Nanobody Mutations at the Surface of Arsenate Reductase

The target was arsenate reductase from Oceanobacillus iheyensis, an enzyme that reduces arsenate to arsenite. Its binding site combined a charged helix face with a strand edge and neighbouring loops.

Target sequence: MSKKIIYFLCTGNSCRSQMAEGWGKKILGEEWDVYSAGIEAHGLNPNAIKAMREVDIDITNQTSDQIDKDILNKADFVVTLCGDAKDKCPMTPPHVKRDHWGFEDPAKAQGTEEEKWTVFQQVRDKIGDRIKVFAKTGE

Starting binder, a 116-residue nanobody: QLQLVESGGGLVQAGGSMRLSCAASGSSSFDYDGWHRQAPGKQRELVAAISSGGTYYDDSVKGRFTISRDNTKNTVYLQMNSLKVEDTAVYYCARFRPGEYSREYWGQGTQVTVSS

Predicted structure:
């Protein structure tokens, strides 16, 4: 009775997919093993840590990794979070379901420091809401 | 061009009921439709959502609120029963579409005020 596997992918595995892994482990963790990766590994962004801590989720033990083809091929569900990951994700076996939940890159937000932080918080919350819906609807 | 129009809000006594409606004009595909609320001084929060696969409810409203959809009218409803003063908020209807971003469309909001 093994858990299903969900794999969140973005370009650098620094912000969006890290926050998705954090939310996913909290919301889906009884039914799903949750992983994240990127096309490249750019390191865990400190603002992602801070944003997730505001919602009582500690992601400091998560790592920034390139896509692991063993996880990719074993996954039940692969979710890309940006267009670059969608375009560059390697081929998967037929049993792997794929979907795209695109979010803006909070690390590229413009404006005052407060405005940039608000974008980080908004992207965090949009990802969390999307995962809450997935948890109950399967899609 | 997609537009969302909420209706049905207003003043209601605690313990009462109210039904919110969200009519969508324009054709669009979507991942899910949802109701969010924002109380004074608080962040907007997802209250309920509906997709082809089922429904989601926040724990604070589970058992009291019901989301439903009438596809022939392109309208999403939120039936709110056993209302509490804590349910006082502006309620927003939202549709989330697939695409490069998860594009979100919001209504202008409708005030729900629950008096004791």
């Amino acid at each position: 009775m093994s858990k299903k596997i969900i794999y969140f992918l973005c370009t650098g595995n620094s912000c969006r997919s890290q926050m998705a892994e954090g939310w996913g482990k909290k919301i889906l963790g009884e039914e799903w093993d949750v992983y994240s990766a990127g096309i490249e590994a750019h390191g865990l962004n400190p603002n992602a840590i801070k944003a997730m801590r505001e919602v009582d989720i500690d992601i400091t033990n998560q790592t920034s990794d390139q896509i692991d083809k063993d996880i990719l091929n074993k996954a039940d569900f692969v979710v890309t979070l940006c267009g670059d990951a969608k375009d560059k994700c390697p081929m998967t076996p037929p049993h792997v379901k794929r979907d795209h939940w695109g979010f803006e890159d909070p690390a590229k937000a413009q404006g005052t420091e407060e405005e940039k932080w608000t974008v980080f918080q908004q992207v965090r919350d949009k990802i969390g809401d999307r995962i809450k819906v997935f948890a109950k609807t399967g899609e | 061009q997609l537009q969302l129009v909420e209706s049905g809000g207003g003043l209601v006594q605690a313990g009462g009921s109210m039904r919110l409606s969200c009519a969508a004009s324009g054709s669009s595909s979507f991942d899910y439709d949802g109701w969010h609320r924002q109380a004074p001084g608080k962040q907007r929060e997802l209250v309920a959502a509906i997709s082809s696969g089922g429904t989601y409810y926040d724990d604070s409203v589970k058992g009291r609120f019901t989301i439903s959809r009438d596809n022939t009218k392109n309208t999403v409803y939120l039936q709110m029963n056993s209302l509490k003063v804590e349910d006082t908020a502006v309620y927003y209807c939202a549709r989330f579409r697939p695409g490069e971003y998860s594009r979100e469309y919001w209504g202008q909001g409708t005030q729900v005020t629950v008096s004791s």

All structures and binding effects described here came from computational prediction, not laboratory measurement. Numbering is sequential along each chain rather than by an antibody scheme, and residues belong to the binder unless marked as the target's.

Initially, Tyr32 in CDR1 rested on target Arg130 and Val133. In CDR2, Ser51, Ser52 and Gly53 hydrogen-bonded to target Glu139, while Tyr56 lay against target Lys132 and Lys136. CDR3 followed target His100 to Phe103, and its Glu104 formed a salt bridge with target Lys126. Each design was made from the best so far, the incumbent, and compared with it.

Design 1. In silico, the affinity of the p.Ser52Gln, p.Gly54Asp, p.Ser102Asn and p.Glu104Asp variant declined sharply. The original serines had bonded to target Glu139 and Gly102, and aspartate offered less reach toward target Lys126. No reliable pose emerged to show which change mattered.

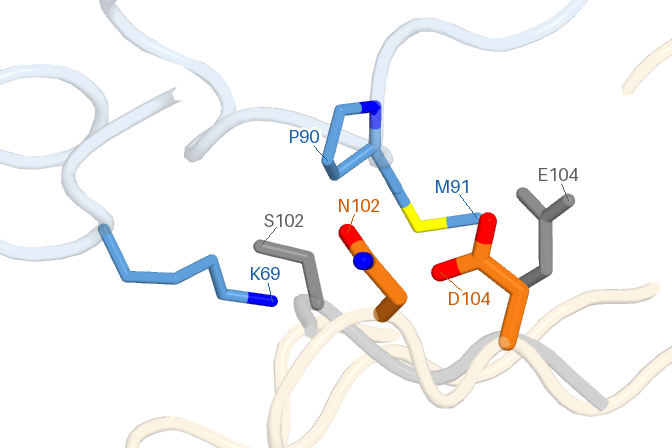
Mutations p.Ser102Asn and p.Glu104Asp with target Lys69, Pro90 and Met91, the old binder overlaid on the new pose (old side chains gray, new orange, target blue). Here and below, any dashes link polar atoms that lie close in one sampled model; the text counts only contacts that most of the models share.

Design 2. Against the target, the p.Ser52Asn, p.Thr55Tyr, p.Gly99Ser and p.Glu100Ala variant was predicted to perform far worse. Ser52 and the Glu100 backbone had bonded to target Glu139 and His100, respectively. The variant could not be placed with confidence, so the fate of those bonds was unknown.

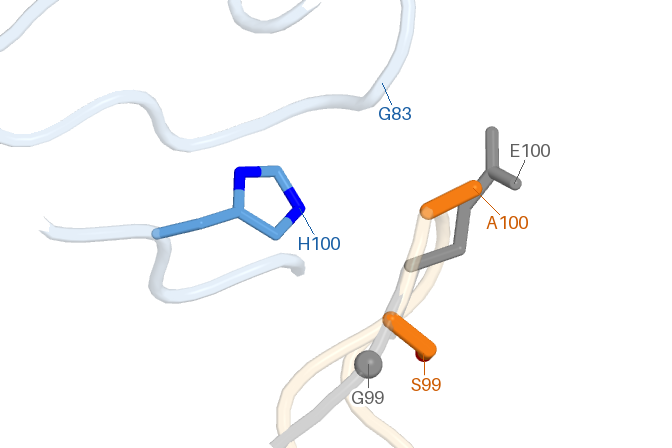
Mutations p.Glu100Ala and p.Gly99Ser with target Gly83 and His100.

Design 3. The pair p.Gly54Asn and p.Ser102Leu was a predicted loser for binding. Asn54 leaned on target Thr137, and Leu102 on target Trp101, Phe103 and Arg130. However, leucine lacked the hydroxyl that had bonded to target Gly102, and Ser52 and Gly53 lost hydrogen bonds to target Glu139. Added packing apparently did not repay the polar losses.

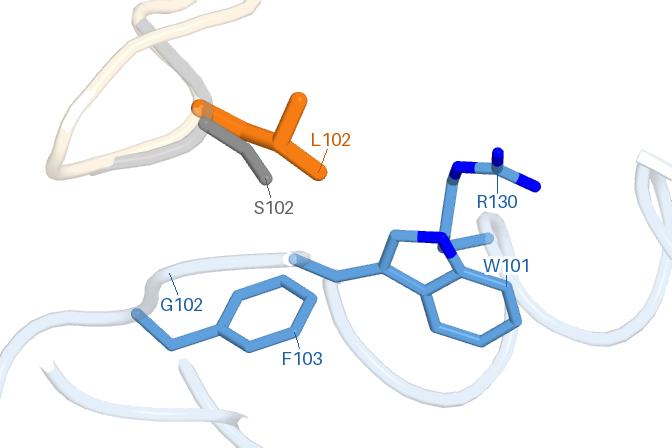
Mutation p.Ser102Leu with target Trp101, Gly102, Phe103 and Arg130.

Design 4. Computed for p.Asp31Ser and p.Ser102Gly: weaker binding. Position 31 still only grazed target Arg130. Binder Gly102 kept the backbone pairing with target Gly102 but lost the side-chain bond, and the Glu104 salt bridge disappeared. The missing hydroxyl or glycine's flexibility may have loosened CDR3.

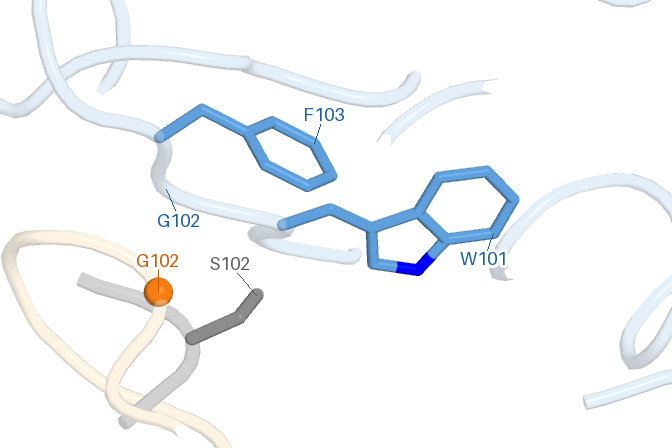
Mutation p.Ser102Gly with target Trp101, Gly102 and Phe103.

Design 5. The modelled outcome of p.Ser52Arg, p.Tyr56Asp, p.Glu100His and p.Tyr101Ser was a greatly destabilized complex. The rings that had covered target Lys132, Lys136 and Phe103 were gone, a plausible cost, although no dependable structure confirmed it.

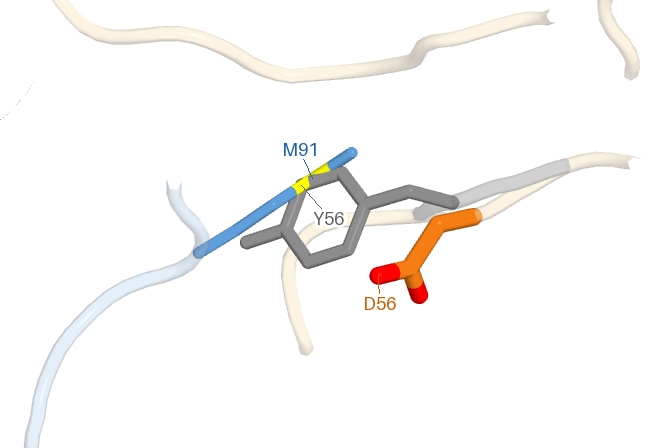
Mutation p.Tyr56Asp with target Met91.

Design 6. Together, p.Asp31Ser and p.Gly53Arg appeared to have little effect on predicted binding. Ser31 stayed peripheral, while Arg53 kept the backbone bond to target Glu139 and added a salt bridge. Its approach to the positive target Lys97, and the loss of the Glu104 salt bridge, may have cancelled that gain. The incumbent stayed.

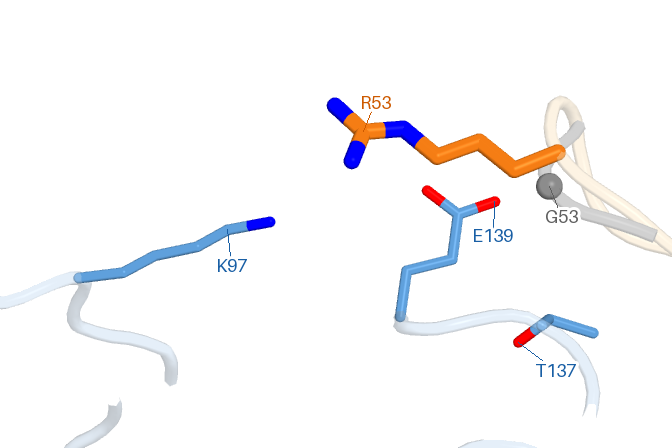
Mutation p.Gly53Arg with target Lys97, Thr137 and Glu139.

Design 7. In silico, the affinity of the p.Thr55Glu and p.Tyr101Ser variant declined. Position 55 remained marginal, whereas Ser101 merely brushed target Gly102 where tyrosine had packed against target Phe103. Losing that ring and the Glu104 salt bridge probably outweighed a new bridge from Asp31 to target Arg130.

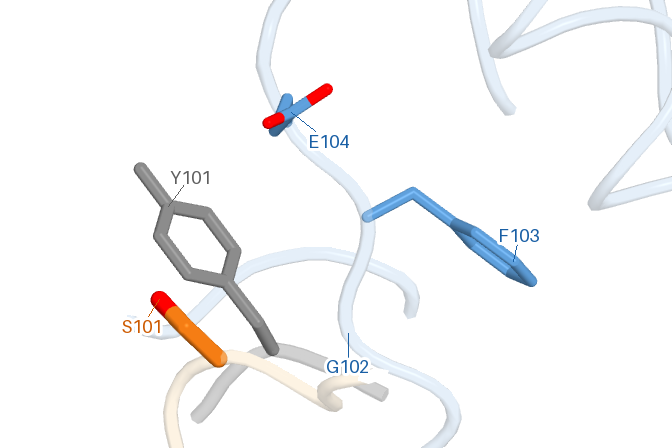
Mutation p.Tyr101Ser with target Gly102, Phe103 and Glu104.

Design 8. Against the target, the p.Asp33Val, p.Tyr101Ser and p.Glu104Met variant performed far worse in the model. Asp33 had made no lasting contact, but the other mutations removed the ring facing target Phe103 and the charge facing target Lys126. The new geometry was too uncertain to interpret.

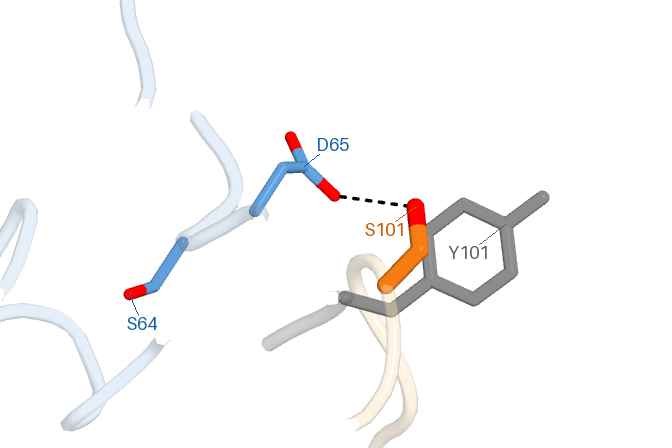
Mutation p.Tyr101Ser with target Ser64 and Asp65.

Design 9. The set p.Ser51Tyr, p.Gly53Gln and p.Ser102Leu was a heavy loser for predicted binding. Larger side chains replaced small residues that had bonded to target Glu139 and Gly102. Crowding was possible, but there was no trustworthy pose in which to check.

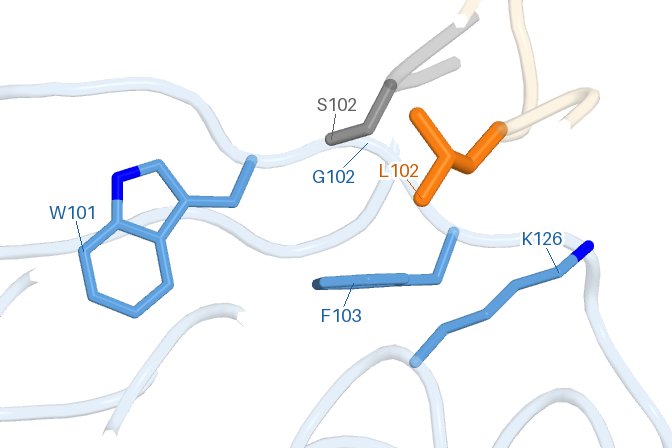
Mutation p.Ser102Leu with target Trp101, Gly102, Phe103 and Lys126.

Design 10. Computed for p.Tyr32Val and p.Ser51Thr: much tighter binding, making this the incumbent. Val32 kept contact with target Arg130 but released target Val133, which Ala49 and Tyr56 now met. Position 51 traded its bond to target Glu139 for a bond and packing with target Thr137. Threonine's hydroxyl and methyl plausibly suited that spot, though neither mutation was tested alone.

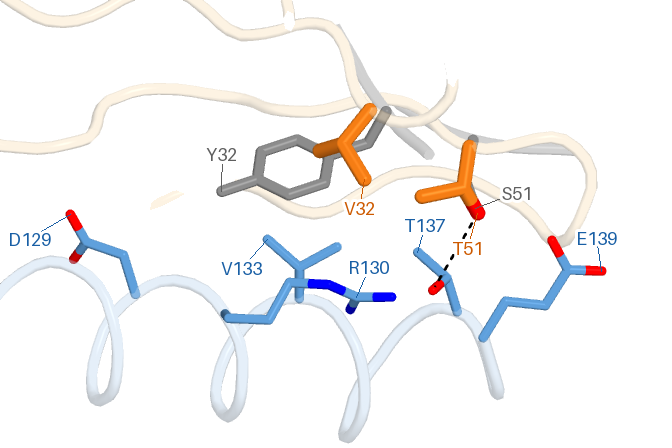
Mutations p.Ser51Thr and p.Tyr32Val with target Arg130, Val133, Thr137 and Glu139.

Design 11. The modelled outcome of p.Thr51Ser, p.Gly53Arg, p.Pro98Ser and p.Tyr101Asp was a slightly destabilized complex. The incumbent's Tyr101 had engaged target Trp101, Gly102, Phe103 and Arg130; aspartate held none of them, and the pose shifted. New hydrogen bonds from Ser98 to target Asp99 and from Ser51 to target Glu139 may have softened the loss.

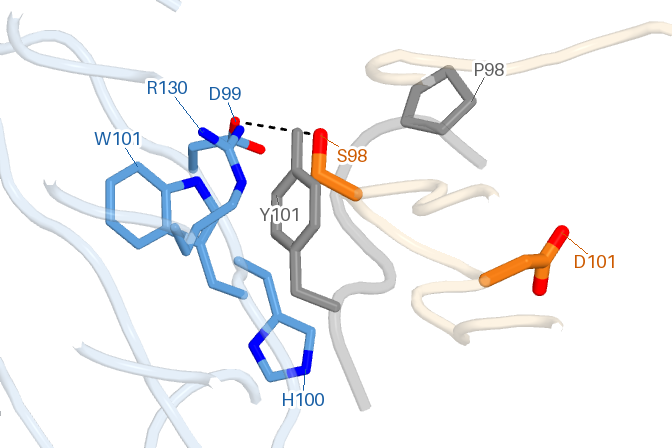
Mutations p.Tyr101Asp and p.Pro98Ser with target Asp99, His100, Trp101 and Arg130.

Design 12. Together, p.Val32Trp and p.Glu100Tyr appeared to leave predicted binding about unchanged, and were not kept. Trp32 spanned target Arg130 and Val133, while Tyr100 reached target Gly83 and hydrogen-bonded to target Asp87. Lost bonds from Thr51 to target Thr137 and from Gly99 to target Gly102 perhaps offset these additions.

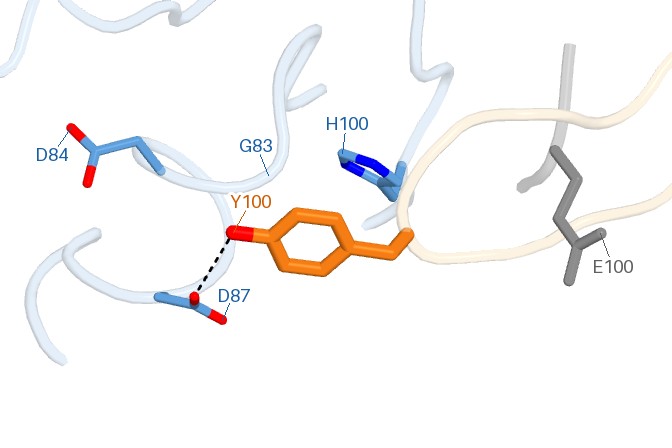
Mutation p.Glu100Tyr with target Gly83, Asp84, Asp87 and His100.

Design 13. In silico, the affinity of the p.Tyr56Asp, p.Ser102Phe and p.Glu104Tyr variant fell steeply. The replaced residues had supplied packing on the target helix, backbone pairing with target Gly102 and the salt bridge to target Lys126. Without a credible pose, their contributions could not be separated.

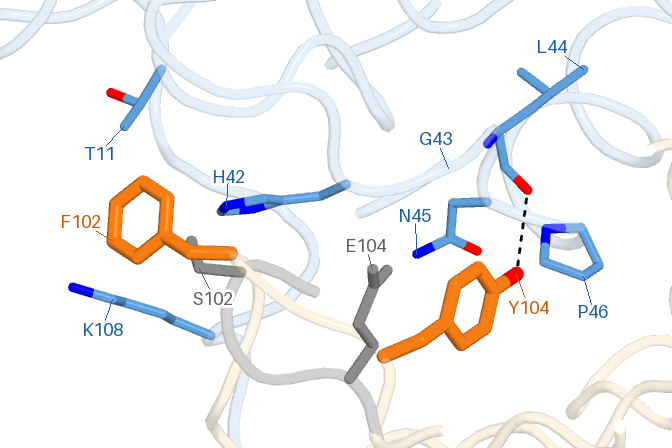
Mutations p.Ser102Phe and p.Glu104Tyr with target Thr11, His42 to Pro46, and Lys108.

Design 14. Against the target, the p.Val32Trp, p.Thr51Lys, p.Gly53Arg and p.Glu100Tyr variant was predicted to perform better, and became the incumbent. Trp32 again covered target Arg130 and Val133, and Tyr100 bonded to target Gly83, Asp87 and His100. Lys51 lay against target Val133 and Glu139 despite the like charge of target Arg130, while Arg53 retained the backbone bond to target Glu139. Comparison with design 12 suggested that the CDR2 mutations, singly or jointly, made the difference in this background.

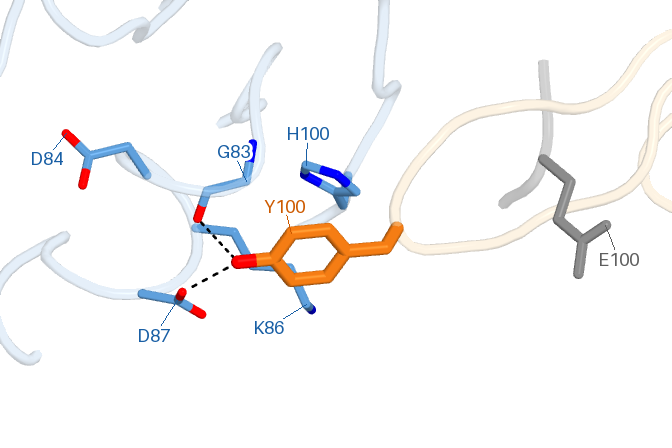
Mutation p.Glu100Tyr with target Gly83, Lys86, Asp87 and His100.

Design 15. The set p.Asp31Ser, p.Asp33Glu and p.Pro98Asp was a narrow winner for predicted binding and was carried forward. Neither Ser31 nor Glu33 held the target steadily. Unlike proline, Asp98 packed against target Trp101 and formed a salt bridge with target Arg130. Repulsion from target Asp99 and the loss of some Tyr100 contacts may have limited the benefit.

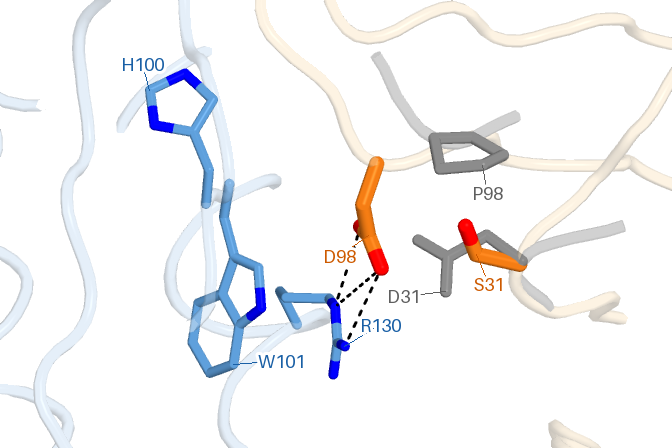
Mutations p.Pro98Asp and p.Asp31Ser with target His100, Trp101 and Arg130.

Design 16. Computed for p.Asp98Tyr, p.Gly99Ala, p.Ser102Asn and p.Glu104Tyr: much weaker binding. These removed the acidic partners of target Arg130 and Lys126 and altered residues bonded to target His100 and Gly102. The resulting placement was too doubtful to read new contacts from.

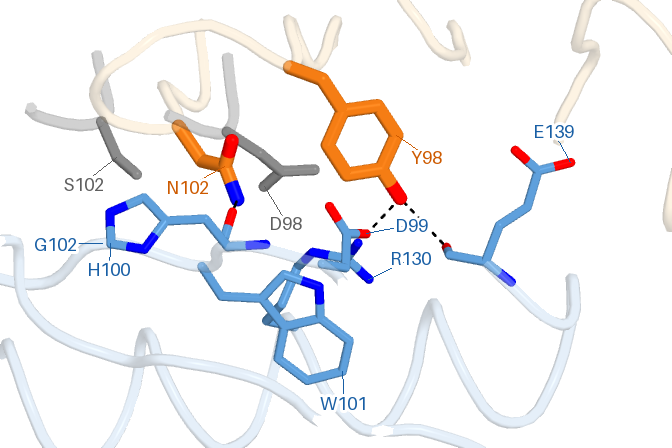
Mutations p.Asp98Tyr and p.Ser102Asn with target Asp99 to Gly102, Arg130 and Glu139.

Design 17. The modelled outcome of p.Trp32Tyr, p.Lys51Ser and p.Tyr100Glu was a less stable complex. Tyr32 kept tryptophan's partners, but Ser51 only skimmed target Thr137, giving up lysine's broader packing. Glu100 lost tyrosine's hold on target Gly83 and Asp87, an acidic patch probably ill suited to another carboxylate. Ser52 also lost its bond to target Glu139, although Arg53 gained a salt bridge there.

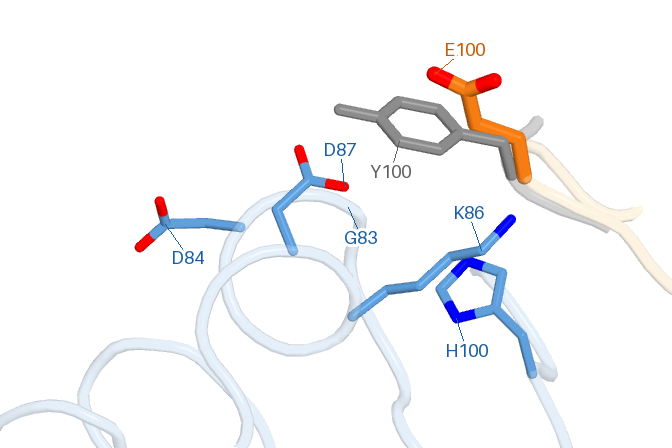
Mutation p.Tyr100Glu with target Gly83, Asp84, Asp87 and His100.

Design 18. Together, p.Trp32Tyr, p.Lys51Ala, p.Arg97Leu and p.Glu104Ser appeared to impair predicted binding. Position 32 kept its contacts, and position 97 had no steady ones before or after. The likelier costs were at Ala51, which no longer reached target Val133, and Ser104, which abandoned target Lys126.

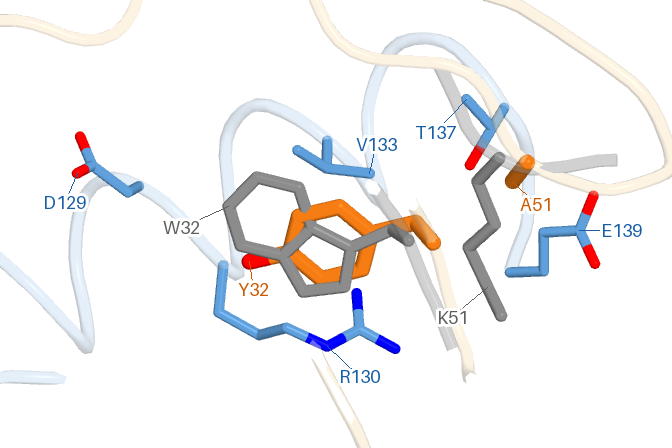
Mutations p.Lys51Ala and p.Trp32Tyr with target Arg130, Val133, Thr137 and Glu139.

Design 19. In silico, the affinity of the p.Thr55Ser and p.Asp98Trp variant dropped far below the incumbent's. Position 55 stayed at the fringe. Trp98 spread over target Trp101, Gly102, Phe103 and Arg130 but could not form aspartate's salt bridge. Since uncharged proline had served nearly as well in design 14, bulk probably contributed alongside the lost charge.

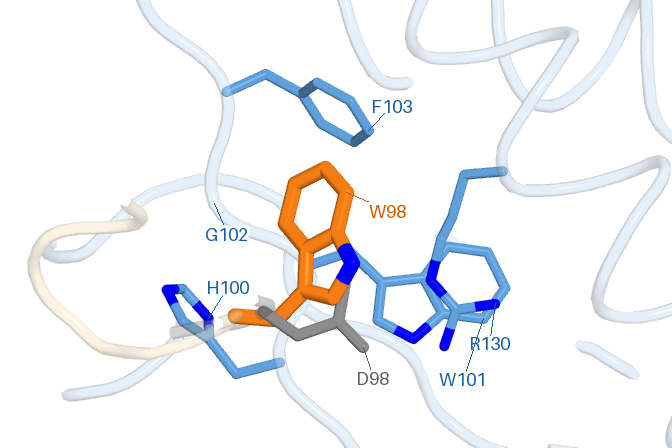
Mutation p.Asp98Trp with target His100 to Phe103, and Arg130.

The best overall was design 15, predicted to bind far better than the start. Through designs 10, 14 and 15 it had accumulated p.Asp31Ser, p.Tyr32Trp, p.Asp33Glu, p.Ser51Lys, p.Gly53Arg, p.Pro98Asp and p.Glu100Tyr, and its interface was modelled with confidence.

Final sequence: QLQLVESGGGLVQAGGSMRLSCAASGSSSFSWEGWHRQAPGKQRELVAAIKSRGTYYDDSVKGRFTISRDNTKNTVYLQMNSLKVEDTAVYYCARFRDGYYSREYWGQGTQVTVSS

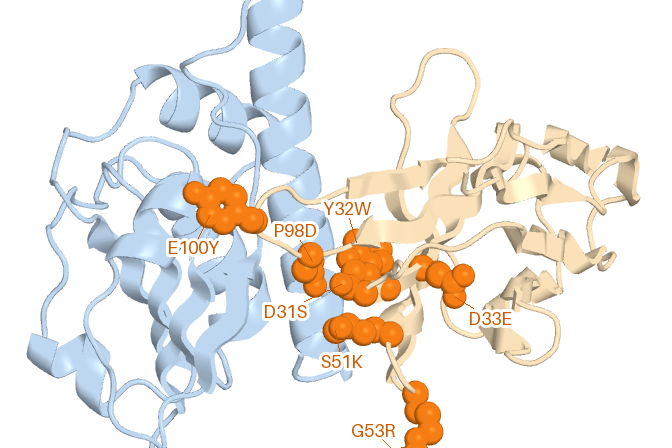
The final complex, with the target pale blue, the binder pale orange and side chains differing from the start as orange spheres.

Along the target helix, the predictions favored hydrophobic packing from tryptophan or valine at position 32, with Tyr56 against target Lys132 and Lys136 and framework Leu46 against target Asp129. Near target Thr137 and Glu139, they favored threonine or lysine at position 51 beside a small hydrogen-bonding Ser52. In CDR3, they favored Asp98 and Glu104 opposite target Arg130 and Lys126, Tyr100 reaching target Asp87, Gly99 and Ser102 bonding to the backbone of target Gly102, and a retained Tyr101. They disfavored designs with aromatic bulk at position 98, aspartate at 56, or replacements of Ser52, Tyr101, Ser102 or Glu104. Because mutations always came in groups, these preferences remained inferences, but extra packing was repeatedly a poor exchange for well-placed polar contacts.